Mutating an antibody Fv against ribonuclease P protein component 2

The target was ribonuclease P protein component 2 from unclassified Candidatus Micrarchaeota, with this sequence: MKPTMRFKQRYILFEVNGNENASLTEKEVRDFIFESLLSFFGEEGFARLAFKLISYDNNKKRGILRCERSIVGQFIASFALCGGIGGKNARIECLQTSGTIRKLASEVKKASSQAKP

The starting Fv, with VH and VL each numbered sequentially, was: VH: QVQLVESGGGVVQPGRSLRLSCASSGFTFSSFNMHWVRQPPGKGLEWVAFIRNDGSKKYYSDSVKGRFTISRDNSKNTVYLQMNSLRAEDTALYYCARSLGKGPKGALRGYWGQGTLVTVSS VL: EIVLTQSPSSLSASVQDRVTITCRASQVINYALAWFQQKPGKAPKLLIYAADRLQSGVPSRFRGSGSGTDFTLTISSLQPEDFATYYCQQLFSHPRTFGGGTKVDIK

No experiment stands behind these structures or binding outcomes; all are computed predictions.

Adding VL N30F to the starting design was predicted to make binding weaker. N30, in CDR-L1, had hydrogen-bonded to the backbone of target loop residue L49. A phenylalanine side chain cannot make that bond, which may explain why the variant could not be placed reliably on the target.

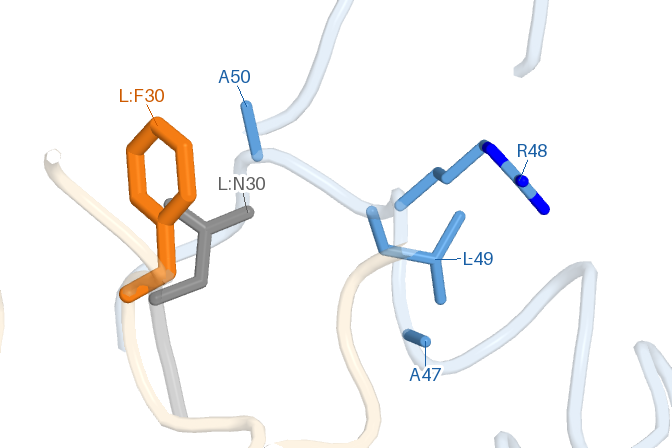
VL N30F overlaid on the earlier pose near target A47, R48, L49 and A50, with the old side chain gray, the new one orange and target residues blue. Each close-up shows one of several predicted models, with close polar atoms joined by dashes; only those that persist from model to model count as bonds in the text.

Once VL Y31L was introduced, the Fv became a weaker predicted binder. Y31, also in CDR-L1, had packed against target F34 and F51, whereas the leucine variant had no dependable pose. Leucine is hydrophobic but probably too small to replace a flat ring against two aromatics.

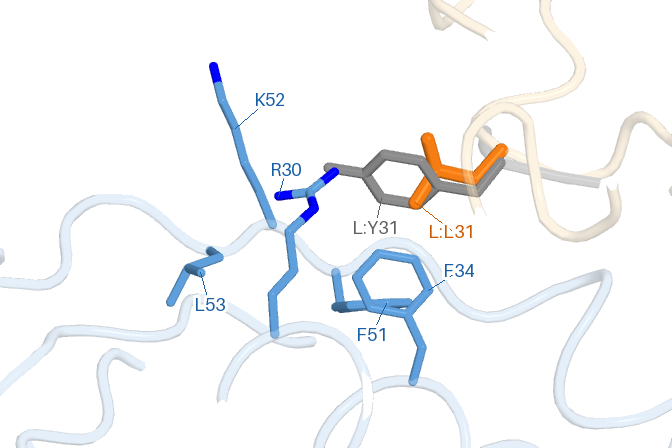
VL Y31L overlaid on the earlier pose near target F34 and F51.

Against the target, VL Y31W made for a worse predicted binder. Tryptophan kept an aromatic ring where tyrosine had met target F34 and F51, yet the pose was uncertain. Aromatic character alone was apparently insufficient, and tyrosine's size or hydroxyl may have mattered too.

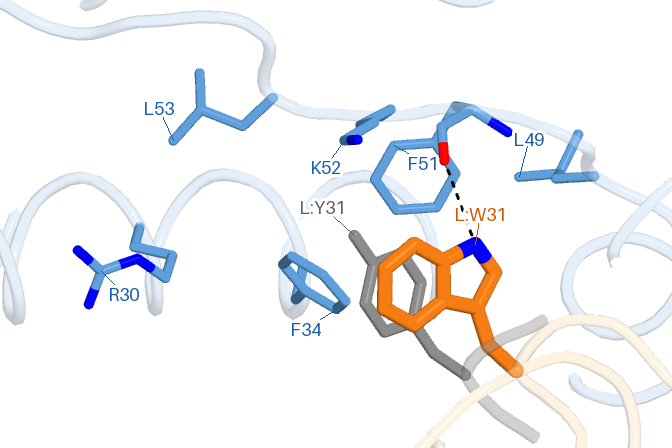
VL Y31W near target F34, L49 and F51.

As a variant of the starting design, VL D52Q was predicted to bind far more strongly, and it became the current lead. In CDR-L2, the aspartate had only grazed target R30, and the glutamine only grazed target F34. Elsewhere, VH S99 gained a hydrogen bond to target E43. Removing a negative charge near the target's acidic D31 and E35 may have helped, but the local contacts did not explain so large a gain.

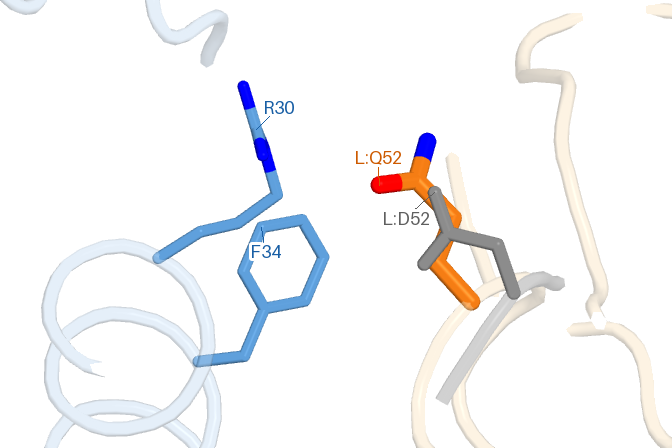
VL D52Q near target R30 and F34.

Adding VL N30L to the current lead was expected to make binding far weaker. In this lead, N30 hydrogen-bonded to the backbone of both target A47 and L49. Leucine is close to asparagine in size but lacks its amide, so the uncertain pose that followed pointed to a need for polar atoms.

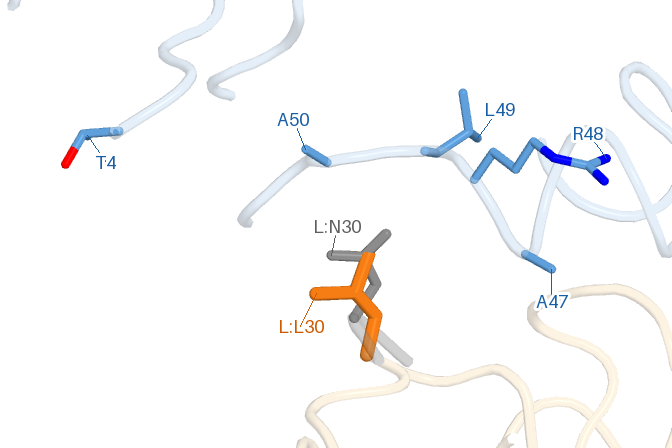
VL N30L near target A47, R48, L49 and A50.

With VL N30T introduced, the Fv became a far weaker predicted binder, again without a reliable pose. Threonine can form hydrogen bonds, but its hydroxyl sits closer to the main chain and probably could not reproduce the amide's bonds to target A47 and L49.

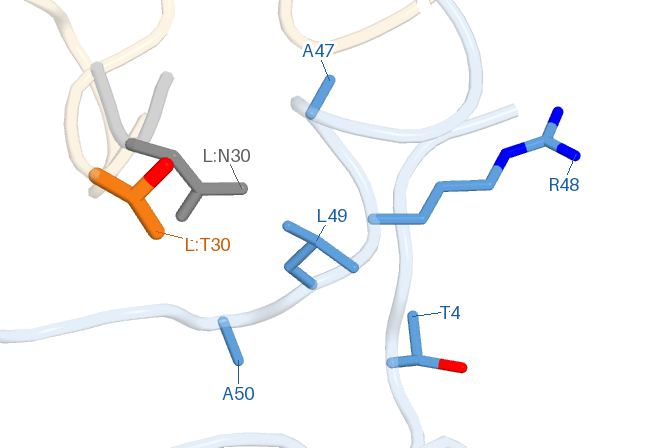
VL N30T near target A47, R48, L49 and A50.

VL N30I made for a far worse binder in the predictions. A branched hydrocarbon replaced the two backbone hydrogen bonds, and no trustworthy pose emerged. Together, the four replacements suggested that this stretch of target backbone needed asparagine's particular reach and polarity.

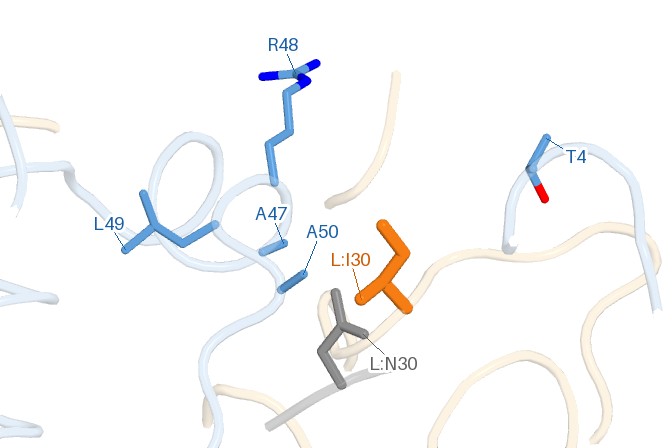
VL N30I near target A47, R48, L49 and A50.

As a variant of the current lead, VL Y31I was a far weaker predicted binder. Y31 by then packed against three target phenylalanines, F34, F46 and F51, while the isoleucine variant could not be placed with confidence. Like leucine, isoleucine presumably lacked the broad face this cluster favored.

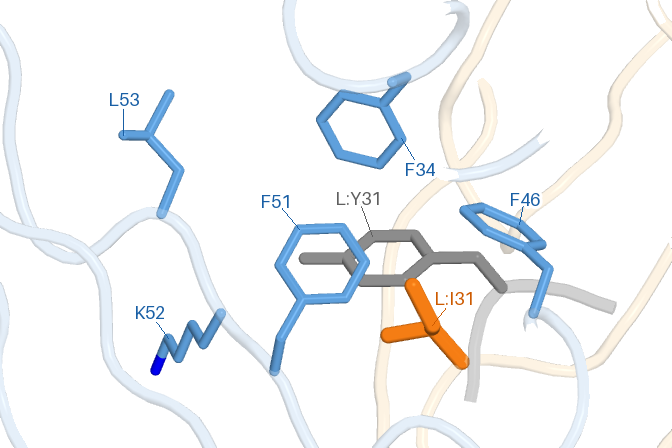
VL Y31I near target F34, F46 and F51.

Adding VL F92P was predicted to weaken binding greatly. F92, in CDR-L3, had packed against target A47 in a helix, and the proline variant's pose was unreliable. Proline both removes the ring and restricts the backbone, and either could have been responsible.

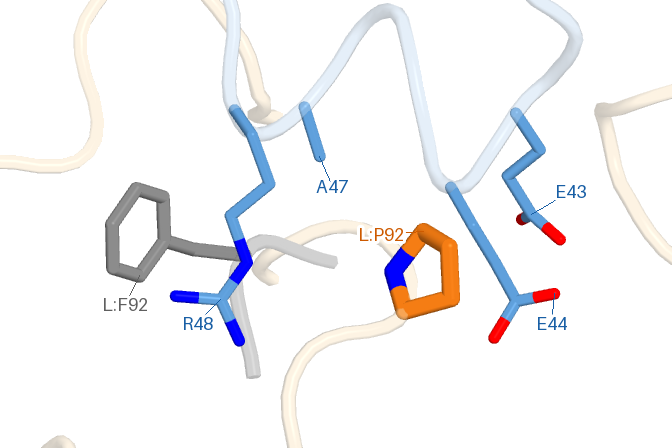
VL F92P overlaid on the earlier pose near target A47 and R48.

Once VL L91G was introduced, the Fv became a tighter predicted binder and took over as the current lead, retaining D52Q. L91, in CDR-L3, had only brushed target E43 and A47, and glycine just brushed A47. Meanwhile, the backbone of VH L100 gained a hydrogen bond to target E43. Removing a bulky, little-used side chain may have let that glutamate settle against CDR-H3.

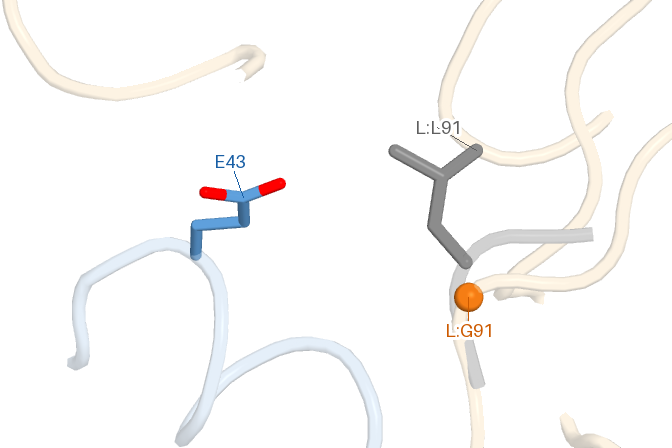
VL L91G near target E43.

Against the target, VL F92S made for a far worse predicted binder. In the current lead, F92 packed on target A47 and R48, and its backbone hydrogen-bonded to R48. The serine variant had no reliable pose. Because serine lacks proline's backbone restrictions, the two results together implicated loss of the large packing surface.

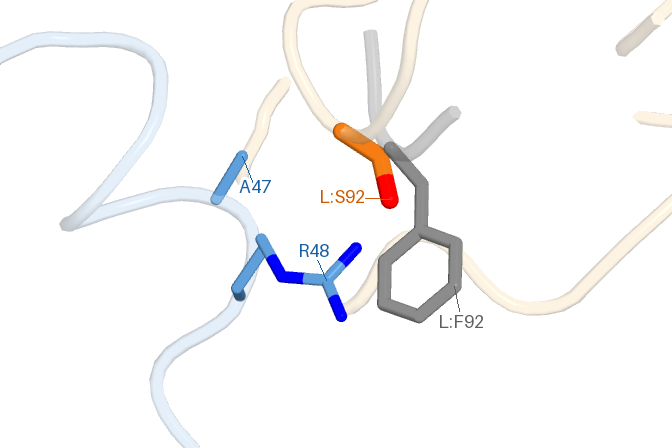
VL F92S near target A47 and R48.

As a variant of the current lead, VH S99L was expected to bind far more weakly. S99, in CDR-H3, had hydrogen-bonded to target E43, and with leucine the pose became uncertain. The mutation removed a hydroxyl and probably crowded a charged group with hydrocarbon.

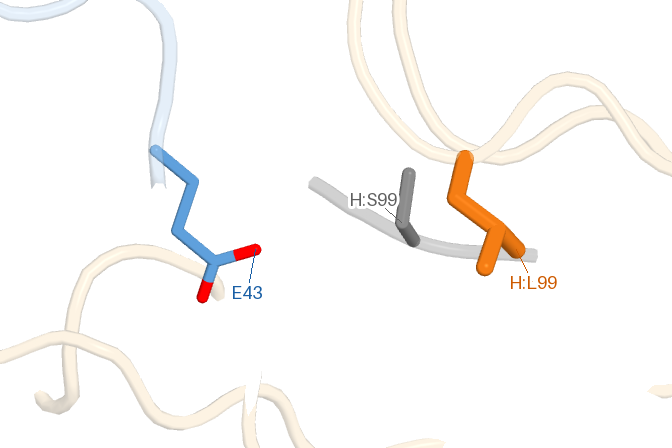
VH S99L near target E43.

Adding VL R53L was predicted to make binding tighter, and this variant became the current lead, keeping D52Q and L91G. R53, in CDR-L2, had formed salt bridges with target D31 and E35 but also lay near the like charge of target K27. Leucine gave up the bridges while preserving the packing on D31, F34 and E35. Next door, VL Q52 gained hydrogen bonds to target R30 and D31 and packed on R30. Exposed salt bridges often contribute little, so relief of the repulsion and the new glutamine contacts plausibly outweighed their loss.

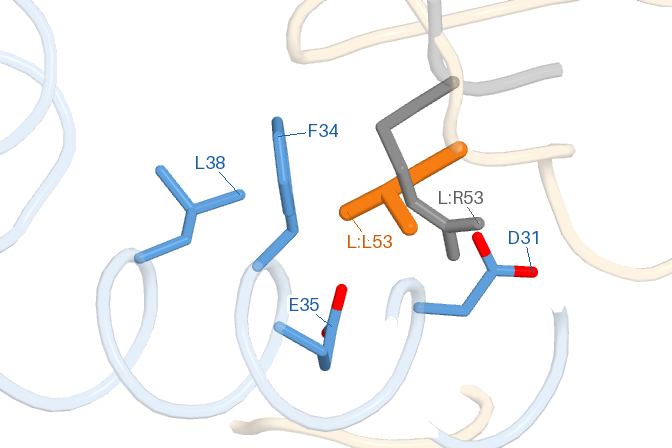
VL R53L near target D31, F34, E35 and L38.

With VH R52P introduced, the Fv was predicted to bind about as well as before, and the current lead stood. R52, in CDR-H2, had formed a salt bridge with target E44, whereas proline made no lasting contact. VH L100 also stopped packing on target E43. However, VL R96 picked up a salt bridge to E44, which may have compensated.

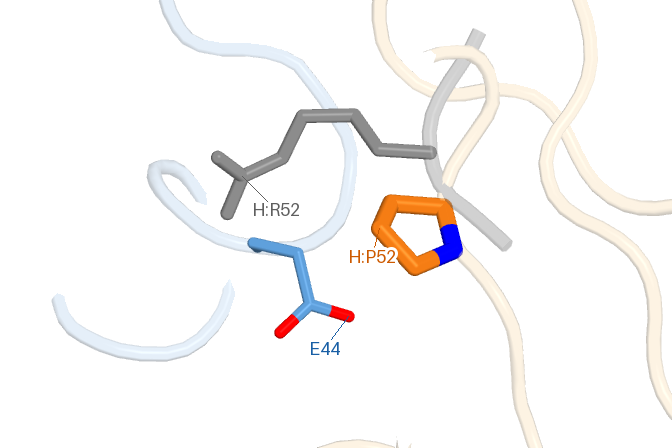
VH R52P near target E44.

VH R109V made for a worse predicted binder and was not kept. R109, in CDR-H3, had formed a salt bridge with target E35 and packed on L38. The short, neutral valine held neither contact, and the pose shifted. VH G101 gained a backbone hydrogen bond to target E43, and VH K105 gained packing and a backbone hydrogen bond with E44. These apparently did not offset the loss of R109's contacts, the VH R52 bridge to E44 and the VH L100 contacts with E43.

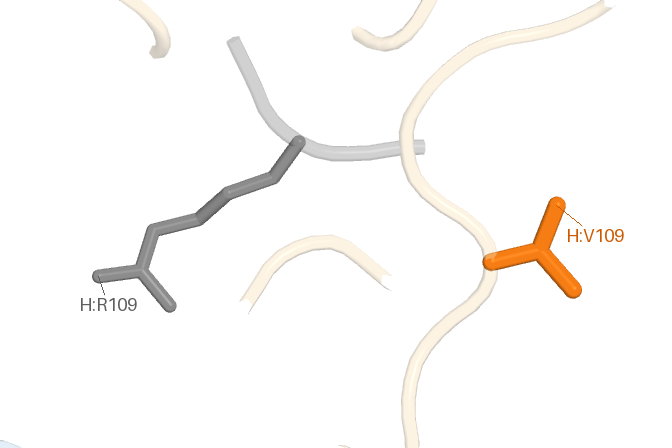
VH R109V with the old binder laid onto the new pose, where no target residue is close enough to be drawn.

The best design overall carried VL D52Q, R53L and L91G. It had a confidently modelled interface and was predicted to bind far better than the start. Its sequence was: VH: QVQLVESGGGVVQPGRSLRLSCASSGFTFSSFNMHWVRQPPGKGLEWVAFIRNDGSKKYYSDSVKGRFTISRDNSKNTVYLQMNSLRAEDTALYYCARSLGKGPKGALRGYWGQGTLVTVSS VL: EIVLTQSPSSLSASVQDRVTITCRASQVINYALAWFQQKPGKAPKLLIYAAQLLQSGVPSRFRGSGSGTDFTLTISSLQPEDFATYYCQQGFSHPRTFGGGTKVDIK

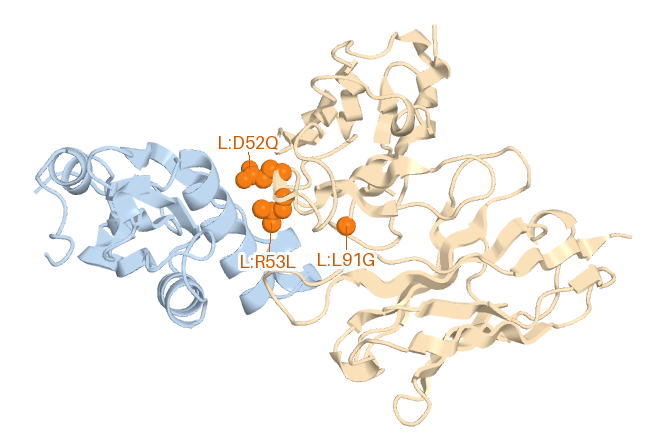
The final complex, with the target pale blue, the binder pale orange and side chains that differ from the start as orange spheres.

On this target, the predictions favored aromatic packing alongside precisely placed polar groups. VL Y31 covered target F34, F46 and F51 and hydrogen-bonded to the F51 backbone, VL N30 bonded to the backbone of A47 and L49, and VL F92 packed on A47 and R48. Every replacement tried at these three positions lowered predicted binding, so tyrosine, asparagine and phenylalanine were the side chains to keep.

Target E43 favored a ring of polar partners: VH N33, a small hydroxyl at VH S99, the VH L100 backbone and VL R96. Bulky leucines nearby, at VH 99 or VL 91, were best avoided, and glycine was preferred at VL 91. Target E35 and L38 favored the long, positive VH R109 over valine, whereas the VH R52 bridge to E44 appeared replaceable. Along the helical face bearing target K27, R30, D31 and F34, the predictions favored neutral side chains over the original charges, with a hydrogen-bonding glutamine at VL 52 and a packing leucine at VL 53.